# A helical minibinder on a Xanthomonadaceae head decoration protein

The binder covered a patch of short strands and adjoining loops on the head decoration protein from Xanthomonadaceae, together with the target's N-terminal segment. It was a 69-residue minibinder that presented its second and third helices to this surface.

Target sequence: MKSTPITATAFKTGNSPFLRGGSATFSNLSASAATLQGSDTEAGTYTTLATLPATSQTEVQNLPQWIKLSAAGTVYALAG

Starting binder: SSAEREAEKKVKKAIKKLEKSDDEDAREMAKHVKKAFDEILAAAGGMSEKELMRQLRFLYNTAMDFLNN

Modelled complex:
Amino acid sequence: MKSTPITATAFKTGNSPFLRGGSATFSNLSASAATLQGSDTEAGTYTTLATLPATSQTEVQNLPQWIKLSAAGTVYALAG
Amino acid sequence: SSAEREAEKKVKKAIKKLEKSDDEDAREMAKHVKKAFDEILAAAGGMSEKELMRQLRFLYNTAMDFLNN
């Protein structure tokens, strides 16, 4: 397992070894910026955690229990 | 430019290597890199050569990191 894909569907951070530590590096492979959102609950209000610039990696700390993208994209959490 | 074409060829080859890998994670990553590559090429007319080269190198390095890990 080398990565965890992040999509517009909410994902529980505790389900991934890359995310359960409360921080991760996100690689945005798309030519467009992506917006990472989070919530303490699955059905709760999602707020912006970070903007992930195009074709770059961004470290995000203090991840809540649930994360998603604001729209479909090509983002994954990296090992390490 | 010649450098851009060479970088495009390198990304294409890396994608093919990922697609043929015995590692399921590498084959899944090939799908992501290929999608990103197509998006970069579609947007190429609207970006500078420096930015295009940066993006192509990013994809190449991402693919090679998966192949080498």

All structures were computed, and every outcome came from comparing predicted interfaces rather than from measurement. Each mutant was built on the best design so far, called the reference, and judged against it.

## The target's N-terminus and Leu29

The first mutant carried arginine in place of the binder's Lys17 and glutamate in place of Asp25, and was predicted to bind far better. Position 17, on helix 1, had no steady target contact with either side chain. On helix 2, Asp25 had grazed the target's Met1, and the longer glutamate also brushed Lys2 and Ser3. Such light contacts hardly explained the gain, and neither change could be credited alone. Both were carried into the new reference.

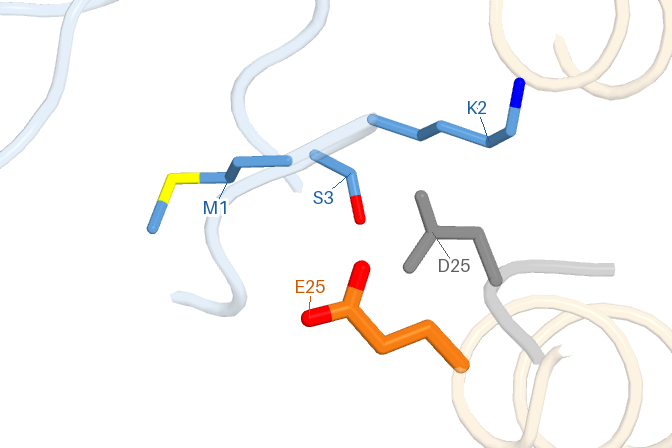
Glutamate in place of Asp25 beside the target's Met1, Lys2 and Ser3, with the old side chain gray, the new one orange and target residues blue. These views use one predicted model apiece and draw its polar contacts as dashes; the text follows the consensus of the predictions, so the two can differ.

Valine in place of Ala36, on helix 2, left predicted binding about the same. The alanine had only skimmed the target's Leu29, whereas valine packed against it. The added hydrophobic contact brought no evident benefit, and alanine stayed.

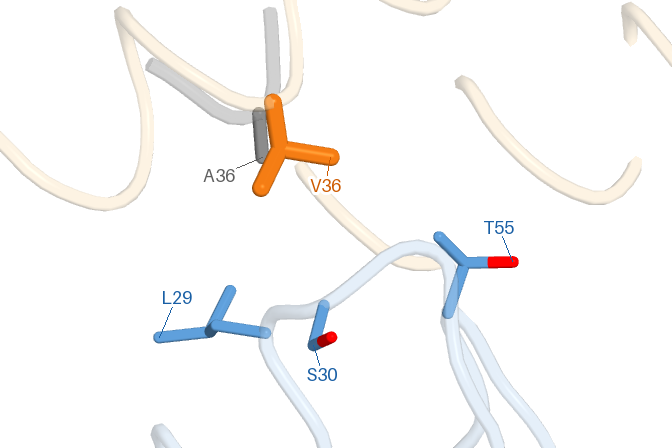
Valine in place of Ala36, with the target's Leu29, Ser30 and Thr55.

With tyrosine in place of Thr62, on helix 3, the design was predicted to bind far worse. Threonine had rested on the target's Leu29, and the ring reached Ser27 as well. Helix 2 picked up some contacts, but the binder's His32 lost the target's Thr74, and its Phe58 lost Ser27 and Asn28. The bulky ring probably disturbed the seating of both helices.

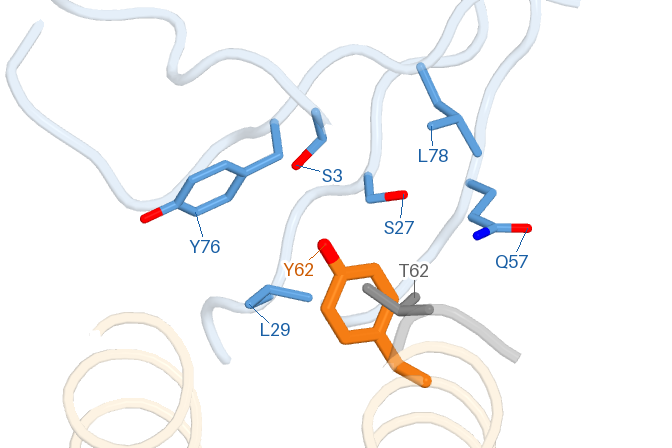
Tyrosine in place of Thr62, with target residues including Ser27, Leu29 and Leu78.

## Helix 3, the binder's tail and the target's Tyr76

Glutamate in place of Arg54, together with tryptophan in place of Phe66, gave a mutant predicted to bind far worse. At one end of helix 3, Arg54 had hydrogen-bonded to the target's Thr55, including its backbone, and to Ser56. At the other, Phe66 had lain against the target's Lys2 and Ser3. The mutant could not be placed reliably, so its contacts were unknown, and the damage could have come from the charge reversal, the larger ring or both.

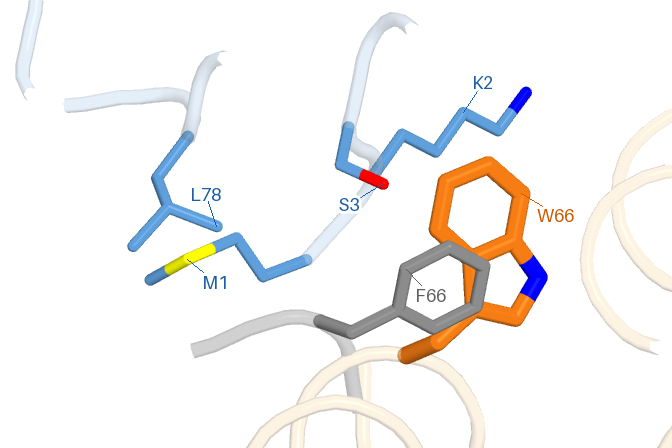
Tryptophan in place of Phe66, with the target's Met1, Lys2, Ser3 and Leu78.

Serine in place of Asn69, the binder's last residue, made no appreciable difference to predicted binding. Asparagine had packed against the target's Lys2, which the shorter serine scarcely reached. That contact seemed to matter little, and the reference kept asparagine.

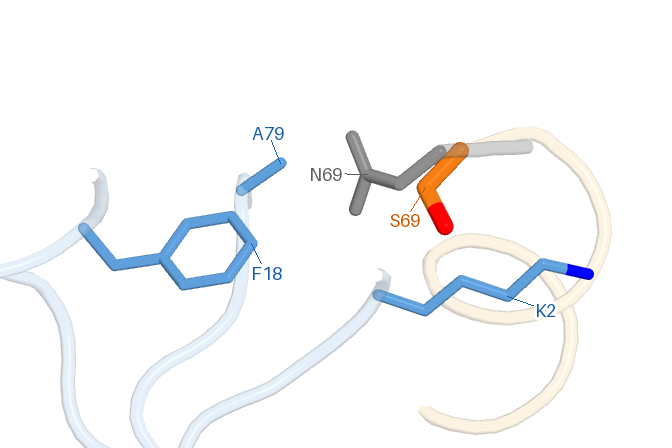
Serine in place of Asn69, with the target's Lys2, Phe18 and Ala79.

A mutant with leucine in place of the binder's Met29, on helix 2, was predicted to bind better and became the reference. Both side chains packed on the target's Tyr76, but the branched, less flexible leucine may have sat more snugly against the ring. The binder's Glu25 gained a hydrogen bond to the backbone of the target's Ser3. Its Thr62 traded packing on the target's Leu29 for a hydrogen bond to Ser27, and its Asn69 moved from the target's Lys2 to Ala79.

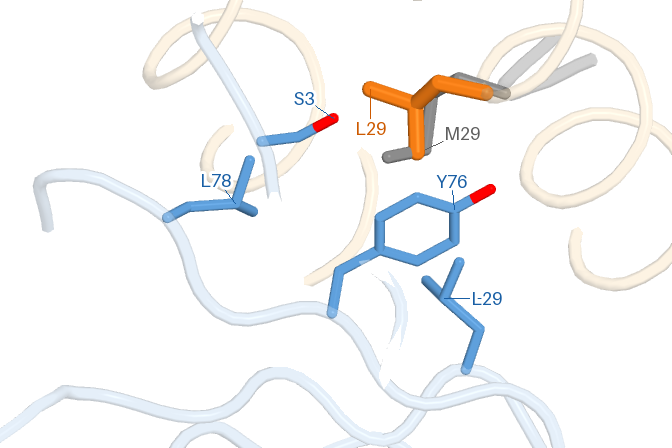
Leucine in place of the binder's Met29, with the target's Ser3, Leu29, Tyr76 and Leu78.

Glutamine in place of Asp65, late in helix 3, was also predicted to bind better, and was carried forward. Like aspartate, it hydrogen-bonded to the target's Gln57 and packed on Gly80. Elsewhere, the binder's Arg54 lost a hydrogen bond to the target's Thr55, and its Asn69 left Ala79. The contacts did not explain the improvement, though a neutral amide may have been cheaper to shield from water than a carboxylate.

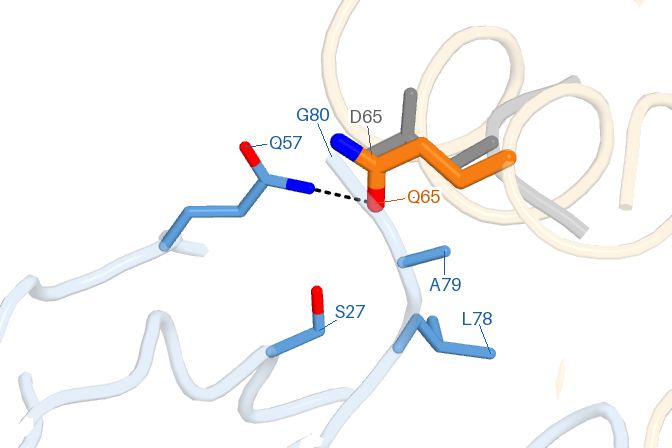
Glutamine in place of Asp65, with target residues including Gln57 and Gly80.

Predicted binding was far worse with tryptophan in place of Leu59, on helix 3. Leucine had made only glancing contact with the target's Leu29, and the indole packed against it. Despite new hydrogen bonds to the target's Thr55, the binder's own Leu29 came off Tyr76, its Arg54 lost Ser56 and its Phe58 lost Ser27. The large ring seemed to gain its contact by shifting the surrounding interface.

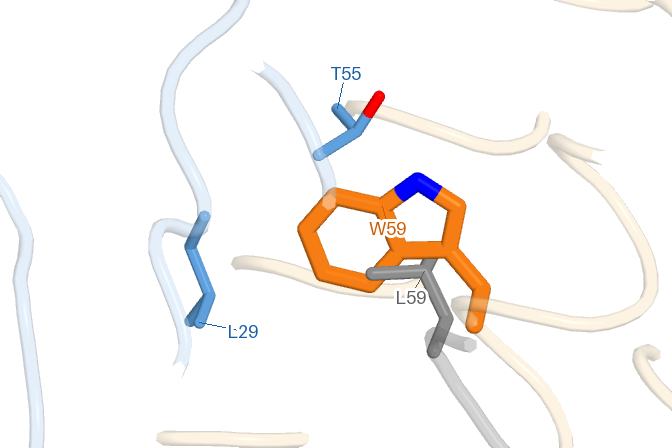
Tryptophan in place of Leu59, with the target's Leu29 and Thr55.

With aspartate in place of Phe66, the binder was predicted to bind worse. The phenyl ring had packed against the target's Lys2, Ser3 and Leu78, whereas aspartate hydrogen-bonded to Ser3, including its backbone. These polar bonds apparently could not repay the loss of nonpolar packing.

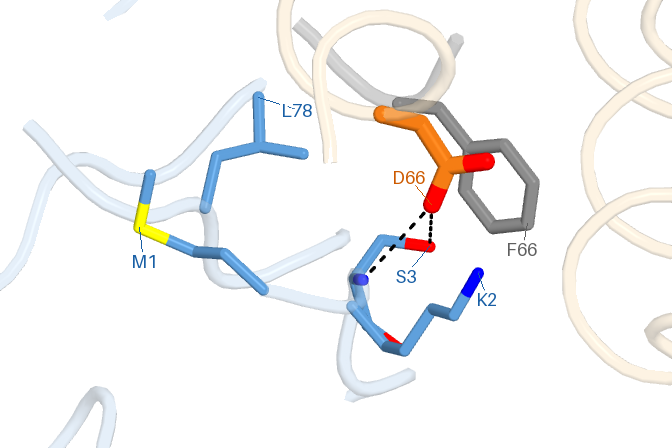
Aspartate in place of Phe66, with the target's Met1, Lys2, Ser3 and Leu78.

## Helix 2 and the target's Thr55

The mutant with methionine in place of Glu25 was predicted to bind worse. In the reference, the glutamate by now hydrogen-bonded to the backbone of the target's Lys2. Methionine merely brushed Ser3, Thr4 and Pro5, and the binder's Phe66 lost the target's Leu78. This suggested that the N-terminal segment was better served by a good hydrogen-bond acceptor than by a greasy side chain.

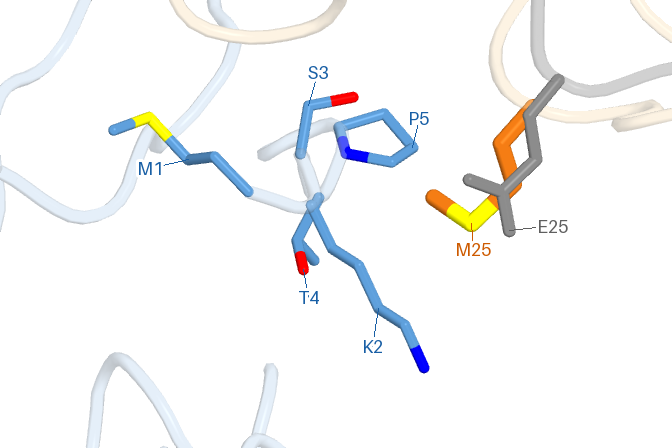
Methionine in place of Glu25, with the target's Met1 through Pro5.

Tryptophan in place of Val33, on helix 2, was predicted to bind far worse. Valine had just touched the target's Leu29, while tryptophan packed on both Leu29 and Leu78. The binder's Thr62 meanwhile lost its hydrogen bond to the target's Ser27 and leaned on Gln57. The leucines suited the indole chemically, but there was probably too little room for it.

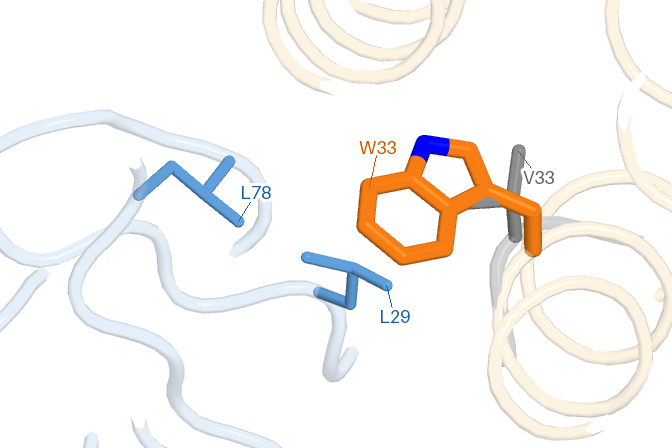
Tryptophan in place of Val33, with the target's Leu29 and Leu78.

Phenylalanine in place of the neighbouring His32 likewise gave a design predicted to bind far worse. Both rings packed on the target's Thr74 and Tyr76, so the contacts offered no explanation. Histidine's smaller, polar ring may simply have suited these hydroxyl-bearing partners better.

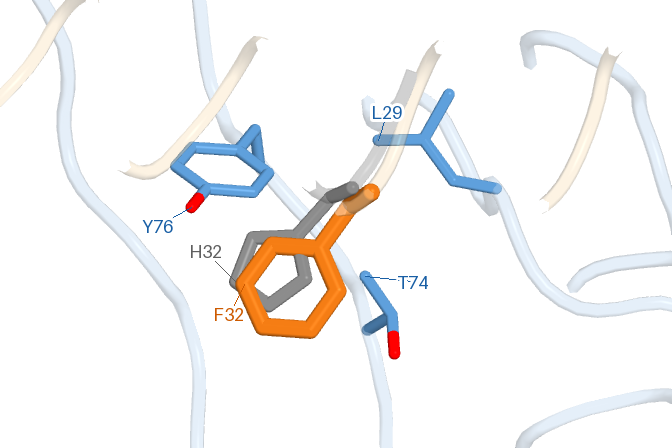
Phenylalanine in place of His32, with the target's Leu29, Thr74 and Tyr76.

On helix 3, leucine in place of Gln55 was predicted to bind worse. Either side chain packed against the target's Thr55. Some packing was gained elsewhere, but the binder's Phe58 lost the target's Asn28. That loss, or a poorer match to the threonine's polar surroundings, could have been responsible.

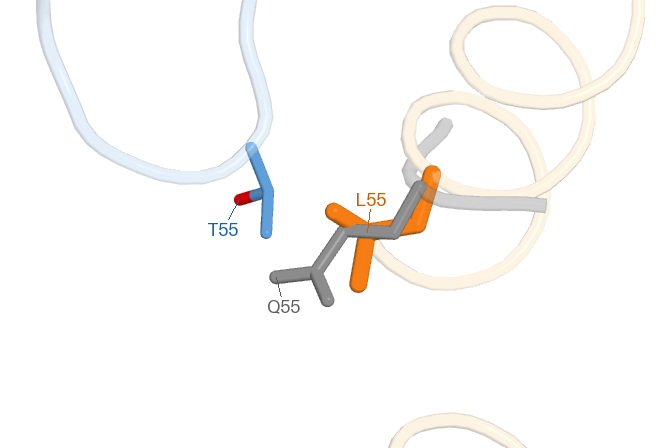
Leucine in place of the binder's Gln55, with the target's Thr55.

With aspartate in place of Glu28, on helix 2, the binder was predicted to bind about as well as before. Both acids only grazed the target's Tyr76, consistent with a peripheral position where length mattered little. Glutamate was retained.

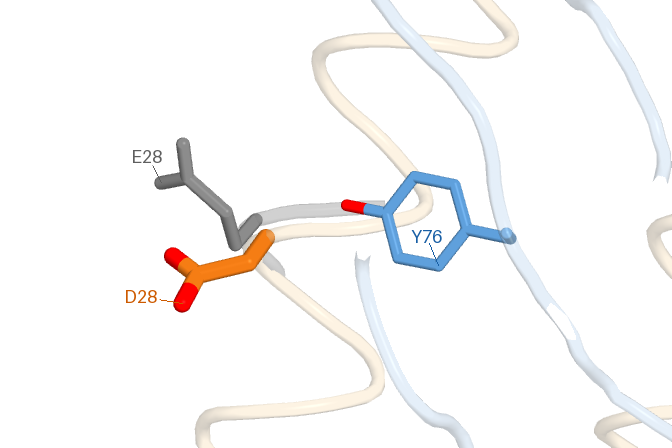
Aspartate in place of Glu28, with the target's Tyr76.

## Helix 3 and the edges of the interface

A mutant combining tyrosine in place of Gln65 with tryptophan in place of Phe66 was predicted to bind worse. Tyrosine gave up glutamine's hydrogen bond to the target's Gln57, instead packing on Leu78 and Ala79 and bonding to the backbone of Ala79 and Gly80. Tryptophan kept the target's Lys2 but lost Ser3 and Leu78. Adjacent large rings may have crowded each other, though their effects could not be separated.

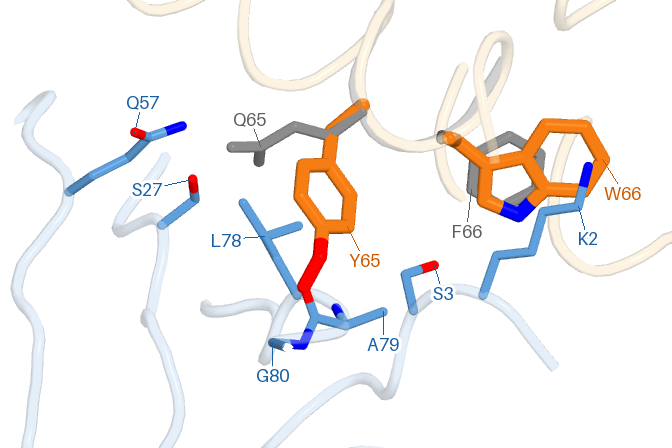
Tyrosine in place of Gln65 and tryptophan in place of Phe66, with target residues including Lys2, Gln57, Leu78 and Ala79.

Threonine in place of Tyr60, on helix 3, was predicted to bind better, and this mutant became the reference. Neither side chain made steady contact with the target. However, the binder's Val33 now packed on the target's Leu29, and its Asn69 hydrogen-bonded to the backbone of Leu78. The benefit was presumably indirect, perhaps through the way the binder's helices settled together.

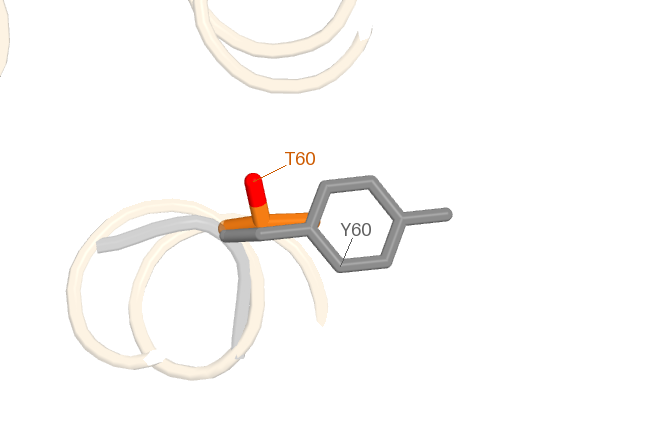
Threonine in place of Tyr60, with no target residue near enough to be drawn.

With serine in place of Arg54 and arginine in place of Phe58, the design was predicted to bind far worse. Arg54 had hydrogen-bonded to the target's Thr55 backbone and Ser56, while Phe58 had spanned Ser27 to Leu29 and Thr55 to Gln57. No dependable binding mode emerged for the mutant. Shortening a hydrogen-bond donor and putting charge into a packed site were both plausible causes.

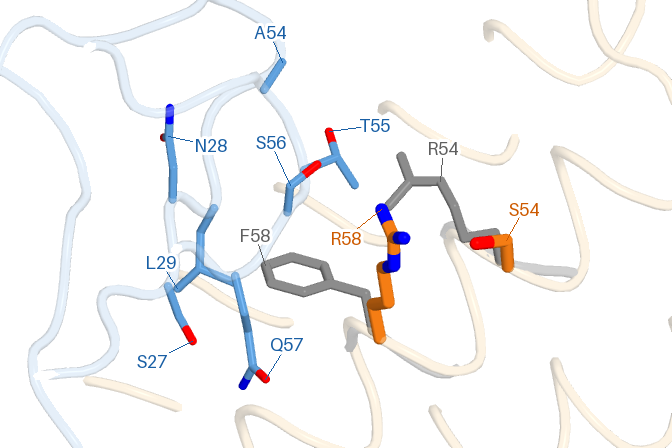
Serine in place of Arg54 and arginine in place of Phe58, laid onto the reference's pose beside target residues including Ser27 to Leu29 and Thr55 to Gln57.

Arginine in place of Glu25, paired with isoleucine in place of Leu59, was predicted to bind far worse. The arginine lay against the target's Met1, without glutamate's hydrogen bond to the Lys2 backbone. Isoleucine, like leucine, hardly reached the target's Leu29. The binder's Phe58 and Phe66 also lost the target's Asn28 and Leu78, respectively. Losing the acceptor at position 25 fitted the methionine result, but isoleucine could have contributed.

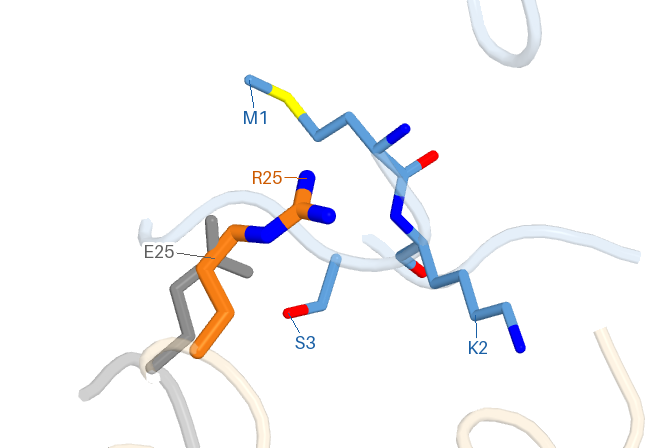
Arginine in place of Glu25, with the target's Met1, Lys2 and Ser3.

Isoleucine in place of Phe58 yielded a mutant predicted to bind worse. It kept the packing on the target's Thr55 to Gln57 but no longer reached Ser27 to Leu29, and the binder's Arg54 lost its bond to Ser56. Hydrophobicity alone appeared insufficient, since bridging these strands seemed to need the ring's breadth.

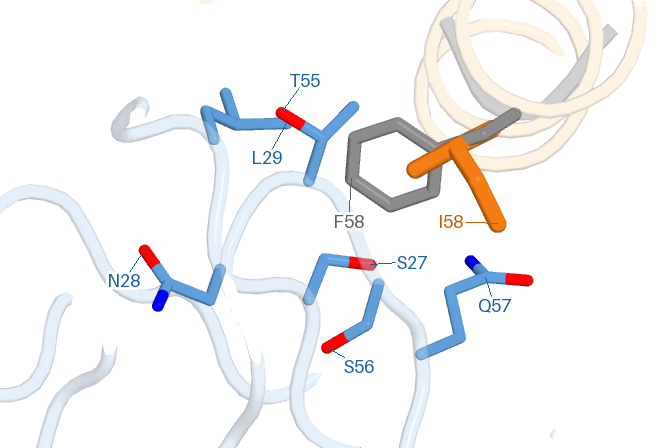
Isoleucine in place of Phe58, with the target's Ser27 to Leu29 and Thr55 to Gln57.

## What this surface asked of a binder

The best design was the reference carrying Arg17, Glu25, Leu29, Thr60 and Gln65. It had a confidently modelled interface and was predicted to bind far better than the starting binder.

Final binder: SSAEREAEKKVKKAIKRLEKSDDEEARELAKHVKKAFDEILAAAGGMSEKELMRQLRFLTNTAMQFLNN

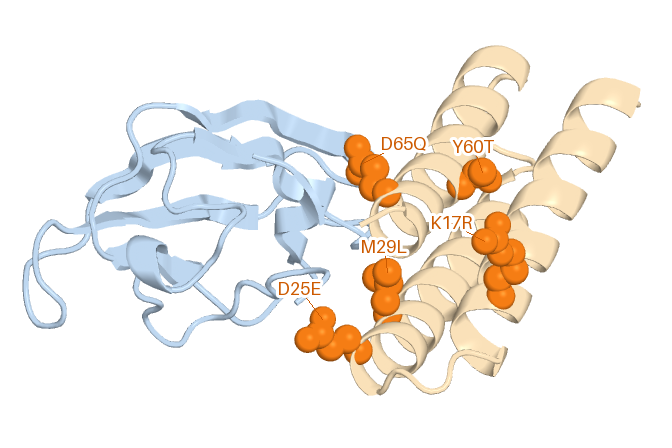
The final complex, with the target pale blue, the binder pale orange and side chains differing from the start as orange spheres.

On helix 3, the predictions favored phenylalanine at 58 to bridge the target's strands, and another at 66 against Lys2, Ser3 and Leu78. Around these they favored polar partners: Gln55 beside the target's Thr55, a small Thr62 bonding to Ser27, and Gln65 bonding to Gln57. The binder's Arg54 bonded to the target's Thr55 and Ser56, although it was never changed alone.

On helix 2, they favored glutamate at 25 for the target's N-terminal backbone, leucine at 29 against Tyr76, and histidine at 32 against Thr74 and Tyr76. Away from the contact surface, threonine was preferred to tyrosine at 60.

The predictions argued against large aromatics at binder positions 33, 59 and 62, all facing the target's Leu29, against giving up the rings at 58 and 66, and against nonpolar replacements at 25, 32 and 55. Extra local contact was generally a poor trade when it unsettled the rest of the interface.